The target is a TNase-like domain-containing protein from Rhodobacterales, a relative of staphylococcal nuclease. Its binding site spans helices, strands and loops, mixing hydrophobic patches with many charged side chains.

Target sequence, possibly one domain of the protein: MRFLLALLLFSFVAAPQAHADRLTGVASVIDGDTLEIRGQRIRLHGIDAPESRQLCATAEGQRWRCGQQAALSLADRIGRRQVSCTVRDIDRYGRFIAVCHQDGSDLNGWLVREGWAVAYRQYSRDYIRDENEASSARRNIWSGRFDMPWDWRRAQRGG

Starting minibinder, 66 residues in four helices with connecting loops: QPSNEANVPTRAELLRMLDNGEAYQTPDDEAEELAQEDDTPAARQSPEGRRYRREGRENLRRFQAQ

Modelled complex:
Amino acid sequence: MRFLLALLLFSFVAAPQAHADRLTGVASVIDGDTLEIRGQRIRLHGIDAPESRQLCATAEGQRWRCGQQAALSLADRIGRRQVSCTVRDIDRYGRFIAVCHQDGSDLNGWLVREGWAVAYRQYSRDYIRDENEASSARRNIWSGRFDMPWDWRRAQRGG
Amino acid sequence: QPSNEANVPTRAELLRMLDNGEAYQTPDDEAEELAQEDDTPAARQSPEGRRYRREGRENLRRFQAQ
Repeated sequence: MRFLLALLLFSFVAAPQAHADRLTGVASVIDGDTLEIRGQRIRLHGIDAPESRQLCATAEGQRWRCGQQAALSLADRIGRRQVSCTVRDIDRYGRFIAVCHQDGSDLNGWLVREGWAVAYRQYSRDYIRDENEASSARRNIWSGRFDMPWDWRRAQRGG
Repeated sequence: QPSNEANVPTRAELLRMLDNGEAYQTPDDEAEELAQEDDTPAARQSPEGRRYRREGRENLRRFQAQ
């Protein structure tokens, strides 16, 4: 009885990574959940930030510009370094809907975990744990009272 | 020195843009609302839903080729 030990030497030639759904560049912040990379608008998937003119309340009832602060905090976070976005969808207006990373970190999750955005549960469950952390720690928008961004937008439209 | 990136606003410039209310009434606010509110499974599978996704993927390819 002969044992043929066929040693198959698999040379792993690294296949080129297909990144057809990625785009990378220095990002401009448009608002708390929208970026622009090389002229292309990118909506952050699964989250909703206070609108740029939206106000929140502190624990003491003082109003503050939470929509502006969300945008400014995102801009401070990303600086002028590269942002890498993975496109999850494309909306009817041609915006890319994406999860964006910097330094290996999910920026969408960071915004929610810091209390600058809410999990948009109607469209994704990815950020619910981050939201629970922010709300339990009373971070930023969770430090007092605020309207959910979708409710605030509805009120601005008259209903 | 202030920022040298012509198309990336400084923090002060961003604050002024947000103060002007341009993001509140811009087409981007309306597009976001429609995209999020109308993004049902049925809408995504409609002929229009498939068309704009196809066109958007072509735009993404053009963007990546730059």

All structures and binding effects here are computed, not measured. Each mutant is made from, and compared with, the best design so far, called the incumbent.

## Mutant 1

Problem: What happens on changing serine 3 to tyrosine and valine 8 to arginine in the binder's opening loop?

Solution: The pair is predicted to impair binding. Ser3 has no steady contact, while Val8 rests against target Arg80, which might repel another arginine. The mutant cannot be placed reliably, so this remains a guess.

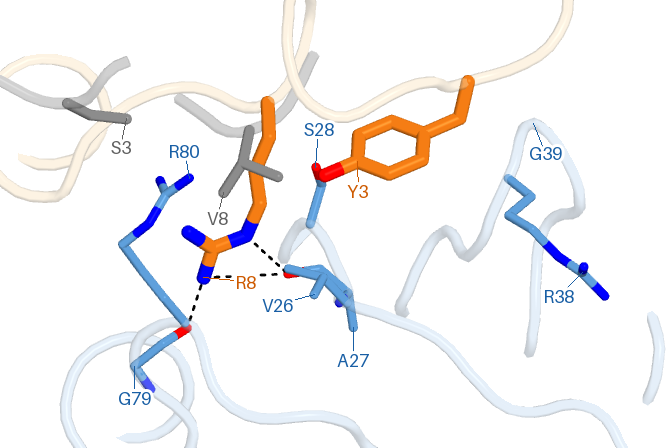
Valine 8 to arginine and serine 3 to tyrosine near target Arg38 and Arg80, with old side chains gray, new ones orange and target residues blue. These views use one predicted model apiece and draw its polar contacts as dashes; the text goes by what most predictions agree on, which may be fewer bonds.

## Mutant 2

Problem: What about threonine 10 to isoleucine, before helix 1, with glutamate 37 to arginine in helix 2?

Solution: A weaker binder is expected. Thr10 has no stable partner, whereas Glu37's backbone hydrogen-bonds to target Tyr123. No dependable complex emerges to show which mutation matters.

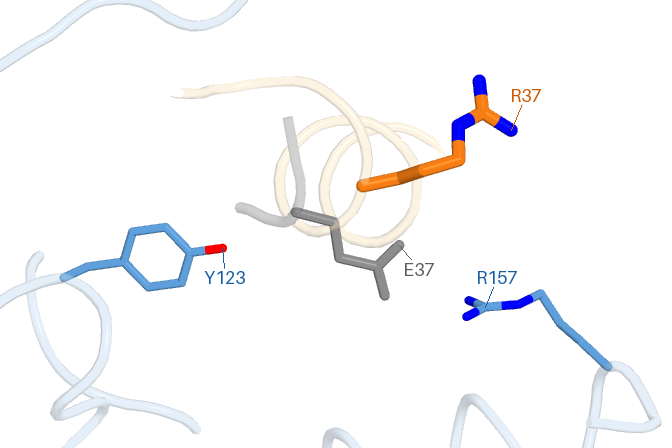
Glutamate 37 to arginine, overlaid on the earlier pose, with target Tyr123 and Arg157.

## Mutant 3

Problem: How does glutamate 33 to arginine, in helix 2, fare?

Solution: It is predicted to improve binding and is carried forward. Glu33 forms salt bridges with target Arg153 and Arg157; Arg33 loses both and sits near Arg157's like charge. These contacts do not explain the gain.

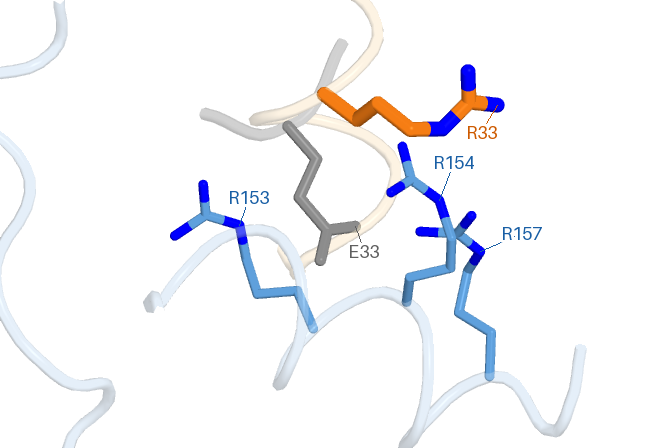
Glutamate 33 to arginine, with target Arg153, Arg154 and Arg157.

## Mutant 4

Problem: What follows from leucine 18 to valine in helix 1, plus glutamine 25 to arginine in the next loop?

Solution: This is expected to be a far weaker binder, with no trustworthy pose. Leu18 lies against target Gln68 and Ala71, and Gln25 grazes target Arg41. Valine may be too short, or the new arginine may be repelled.

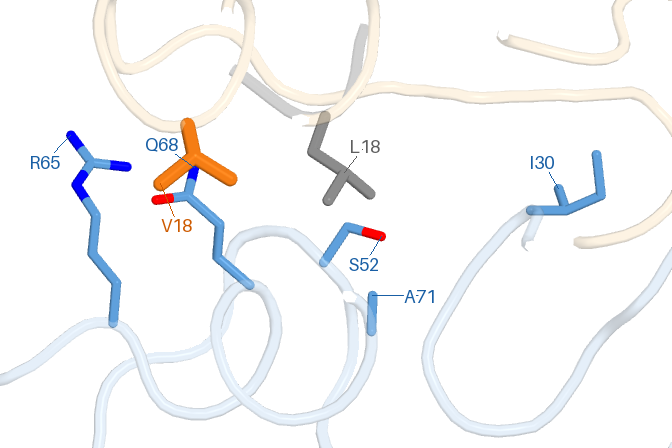
Leucine 18 to valine, overlaid on the earlier pose, with target Gln68 and Ala71.

## Mutant 5

Problem: What does phenylalanine 63 to leucine do in helix 4?

Solution: Binding is predicted to improve, giving a new incumbent. Phe63 contacts target Leu23, Ile37, Arg38 and Gln40. Leucine keeps Leu23, Gln40 and a backbone hydrogen bond to Arg38, and reaches target Phe96, perhaps fitting more comfortably in this pose.

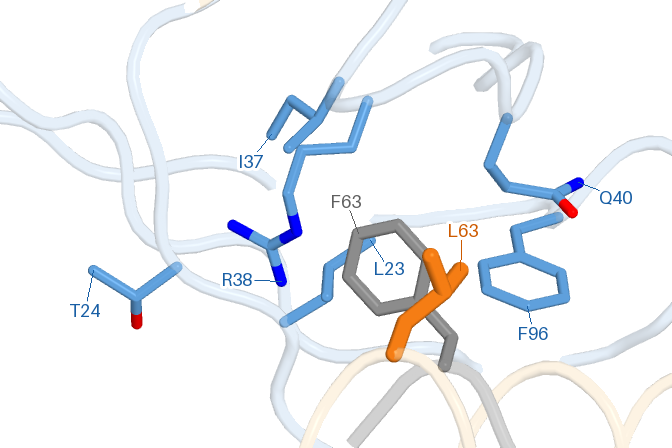
Phenylalanine 63 to leucine, with target Leu23, Gln40 and Phe96.

## Mutant 6

Problem: What comes of aspartate 28 to arginine in helix 2, with arginine 61 to glutamate in helix 4?

Solution: A stronger binder is expected, and both mutations stay. Asp28 sits near target Asp31 and Glu51, so replacing it plausibly relieves repulsion; Arg28 only brushes target Tyr93. Position 61 has no steady contact either way. The binder also shifts, and its Tyr24 gains a hydrogen bond to target Asp31. Neither mutation can be credited alone.

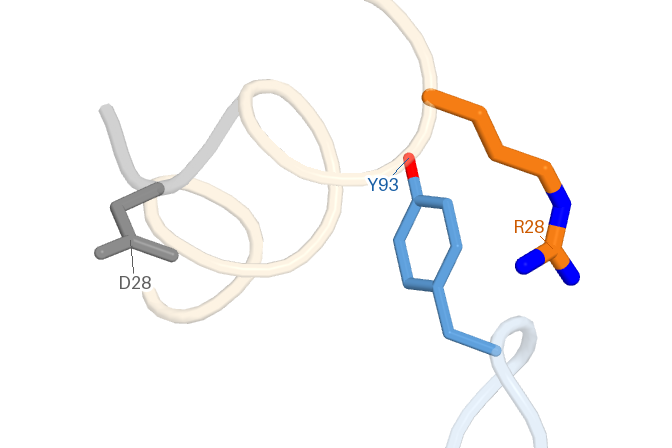
Aspartate 28 to arginine beside target Tyr93, with the old binder overlaid on the new pose.

## Mutant 7

Problem: How about arginine 11 to glutamate in helix 1 and leucine 34 to arginine in helix 2?

Solution: Together they are predicted to impair binding. Arg11 leans on target Leu72 and pairs with Asp76, while Leu34 meets target Arg157. Neither replacement holds a contact as the pose shifts, possibly because each brings a like charge toward a former partner.

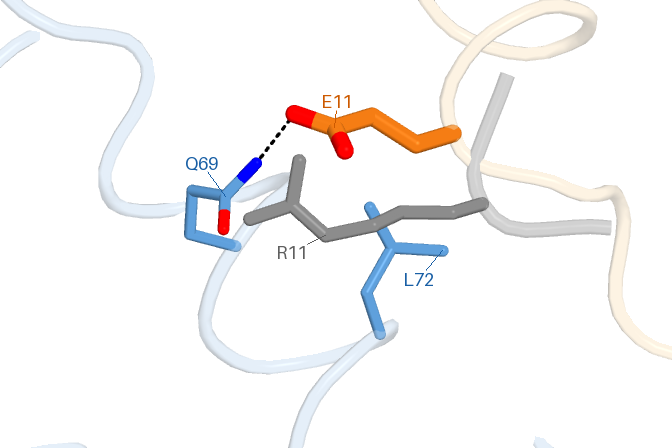
Arginine 11 to glutamate near target Gln69 and Leu72, with the old binder overlaid on the new pose.

## Mutant 8

Problem: What does reverting leucine 63 to phenylalanine do now?

Solution: Predicted binding is about the same, so leucine stays. The ring regains target Ile37 and gives up Phe96. Leucine's earlier advantage seems to depend on the surrounding design.

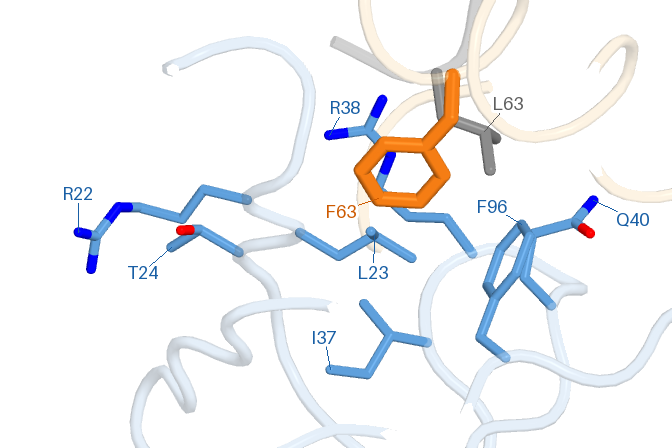
Leucine 63 to phenylalanine, with target Leu23, Ile37 and Phe96.

## Mutant 9

Problem: Does glycine 56 to alanine, in helix 4, matter?

Solution: Little change in binding is predicted, and glycine remains. It only skims target Ile90 and Phe96, while alanine's methyl settles against both and Gly94. There appears to be room, but filling it earns nothing clear.

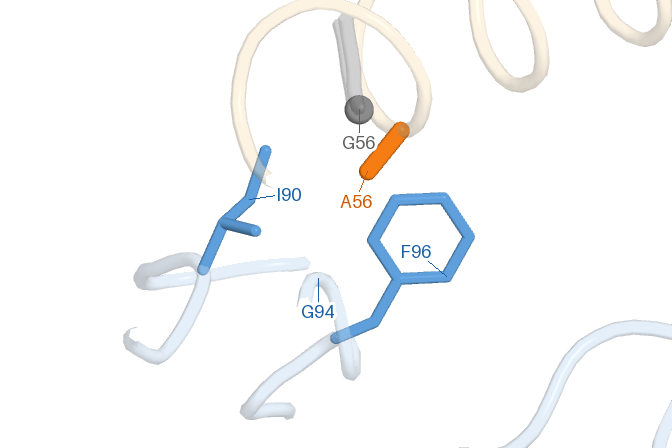
Glycine 56 to alanine, with target Ile90, Gly94 and Phe96.

## Mutant 10

Problem: What results from leucine 15 to lysine in helix 1 and aspartate 29 to glutamine in helix 2?

Solution: The pair is predicted to improve binding and joins the incumbent. Lysine preserves leucine's contacts with target Gln68 and Leu72, presumably through its hydrocarbon stem. Asp29 has no steady partner, and Gln29 just reaches target Arg41. Binder Arg11 and Leu18 gain packing against target Asp76 and Leu72 respectively, which may contribute.

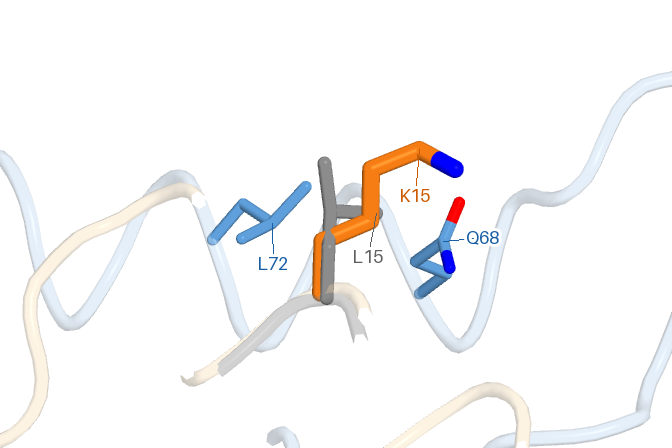
Leucine 15 to lysine, with target Gln68 and Leu72.

## Mutant 11

Problem: How does helix 2 take glutamine 36 to proline?

Solution: A comparable binder is expected, so the incumbent stands. Proline keeps the contact with target Arg153 but loses glutamine's hydrogen bond to target Arg43, suggesting that bond is dispensable.

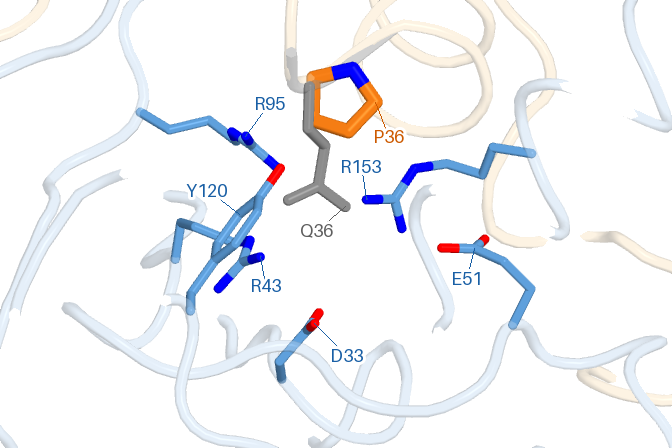
Glutamine 36 to proline, with target Arg43 and Arg153.

## Mutant 12

Problem: What about arginine 28 to serine with glutamate 37 to methionine, both in helix 2?

Solution: The mutant is expected to be a weaker binder. In the incumbent, Arg28 hydrogen-bonds to target Tyr93's backbone, while Glu37 bonds to target Tyr120, touches Trp150 and forms salt bridges with Arg153 and Arg157. In the shifted pose, Ser28 grazes target Glu51 and Met37 holds nothing. Losing those polar links is a plausible cause.

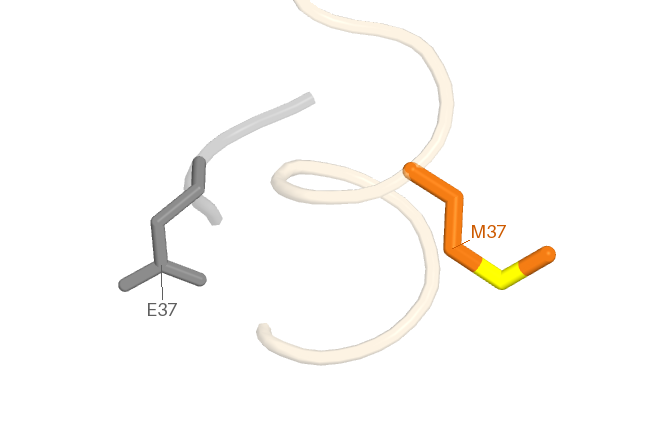
Glutamate 37 to methionine, with the old binder overlaid on the new pose and no target residue close enough to draw.

## Mutant 13

Problem: What does glutamine 64 to arginine do near the end of helix 4?

Solution: Predicted binding holds level, and glutamine stays. A hydrogen bond to target Arg22's backbone gives way to a salt bridge with target Asp21, apparently an even trade.

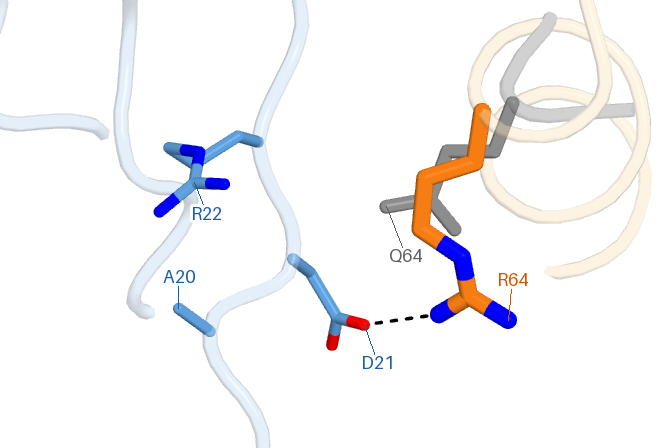
Glutamine 64 to arginine, with target Asp21 and Arg22.

## Mutant 14

Problem: How does glutamine 36 to aspartate combine with glycine 56 to alanine?

Solution: No clear change in binding is predicted, and neither is kept. Asp36 forms salt bridges with target Arg43, Arg95 and Arg153 but approaches target Asp33 and Asp48, so attraction and repulsion may cancel. Ala56 packs as it does alone.

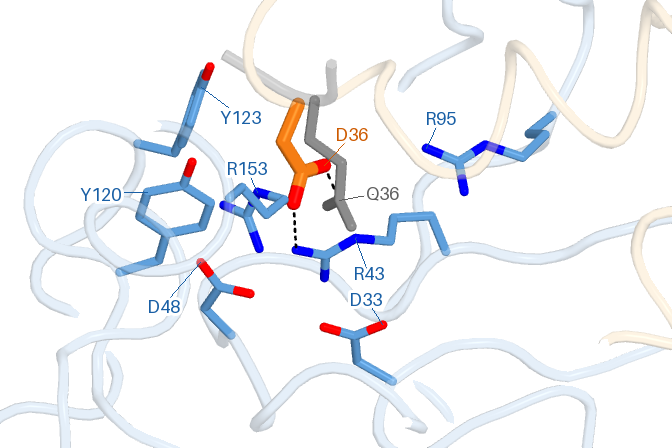
Glutamine 36 to aspartate, with target Asp33, Arg43, Asp48, Arg95 and Arg153.

## Mutant 15

Problem: What is the effect of arginine 57 to lysine in helix 4?

Solution: Binding is expected to be similar, leaving arginine in place. Both long, positive side chains lie against target Ile90 and seem interchangeable.

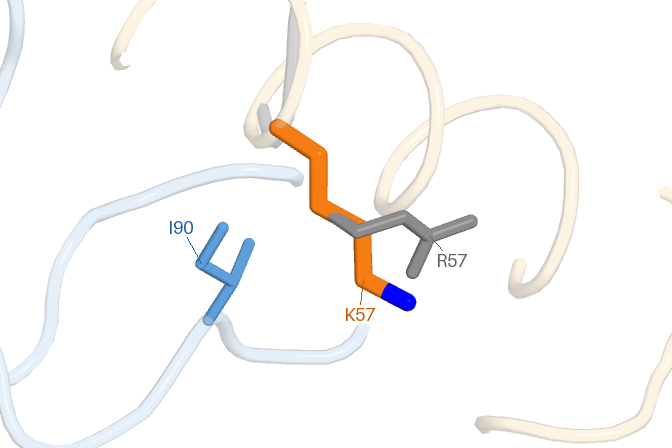
Arginine 57 to lysine, with target Ile90.

## Mutant 16

Problem: What follows from proline 2 to serine in the opening loop and alanine 31 to lysine in helix 2?

Solution: These mutations are predicted to impair binding. Ser2 loses proline's faint contact with target Arg38. Lys31 still meets target Tyr93, but binder Ala35 and Asp39 lose hydrogen bonds to target Tyr93 and Arg92. Lysine's bulk may disturb the fit against that loop.

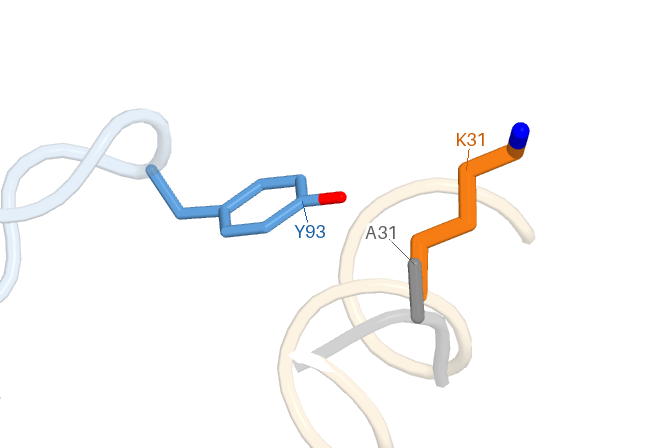
Alanine 31 to lysine, with target Tyr93.

## Mutant 17

Problem: How do proline 2 to threonine and glutamine 64 to asparagine fare, at opposite ends of the binder?

Solution: The expected result is a weaker binder. Thr2 loses the light touch on target Arg38, while Asn64 keeps the bond to target Arg22 and adds one to Ala20. The contacts offer little explanation, though both mutants lacking Pro2 fall behind.

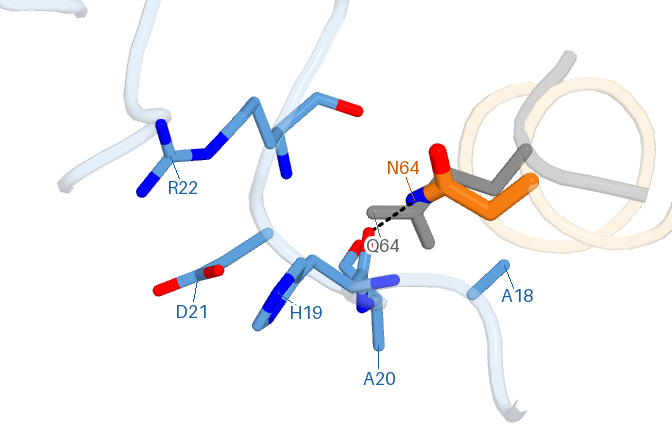
Glutamine 64 to asparagine, with target Ala20 and Arg22.

## Mutant 18

Problem: What about two loop mutations, glutamate 5 to aspartate and tyrosine 24 to leucine?

Solution: They are predicted to impair binding severely. Asp5 loses glutamate's contacts with target Val26 and Arg80. Tyr24 rests on target Ile30 and hydrogen-bonds to Asp31; leucine, lacking a hydroxyl, meets target Ala71 instead. The binder shifts and helix 1 loses packing, suggesting that one or both original residues help position it.

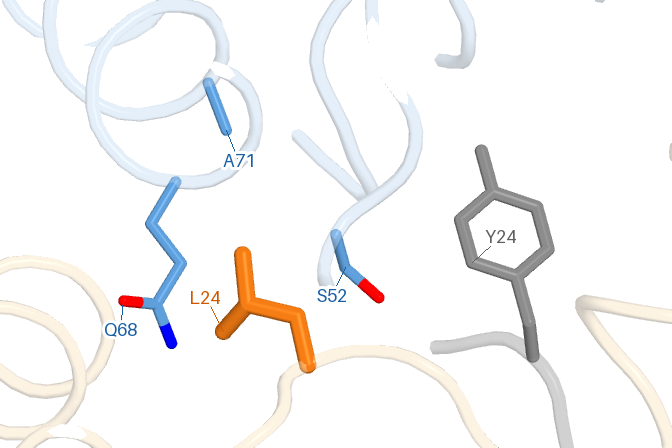
Tyrosine 24 to leucine near target Ser52, Gln68 and Ala71, with the old binder overlaid on the new pose.

## What this target wants

The best design is mutant 10, expected to be a far stronger binder than the start. It carries Lys15, Arg28, Gln29, Arg33, Glu61 and Leu63.

Its sequence: QPSNEANVPTRAELKRMLDNGEAYQTPRQEAERLAQEDDTPAARQSPEGRRYRREGRENLERLQAQ

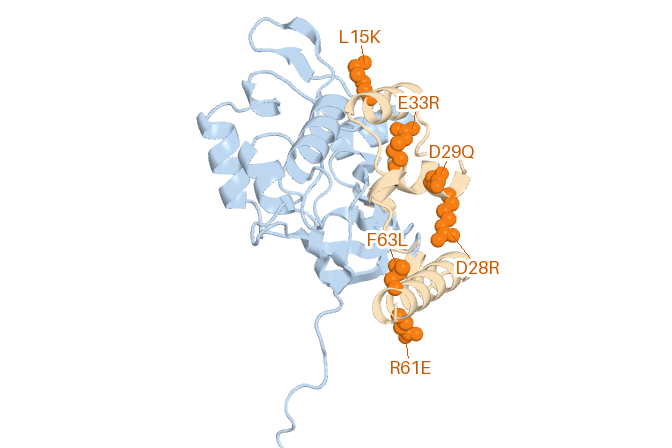
The final complex, with the target pale blue, the binder pale orange and side chains that differ from the start as orange spheres.

The predictions favor hydrophobic packing on two fronts: binder Leu14 and Leu18 around target Leu72, and binder Leu60 and Leu63 against target Phe96 and Leu23. Lysine serves at binder position 15, and phenylalanine can serve at 63.

They also favor keeping specific polar partners: binder Arg11 with target Asp76, binder Tyr24 with target Asp31, and binder Glu37 with target Arg153 and Arg157. The better-ranked designs avoid acids at 28, 29 and 33, while positions 36, 56 and 57 tolerate the substitutions tried.

The predictions discourage reversing the charge at 11, removing the acid at 37, shortening Glu5 or Leu18, enlarging Ala31, or replacing Pro2 or Tyr24. Each warning comes from paired mutations, so the blame on any single position remains an inference.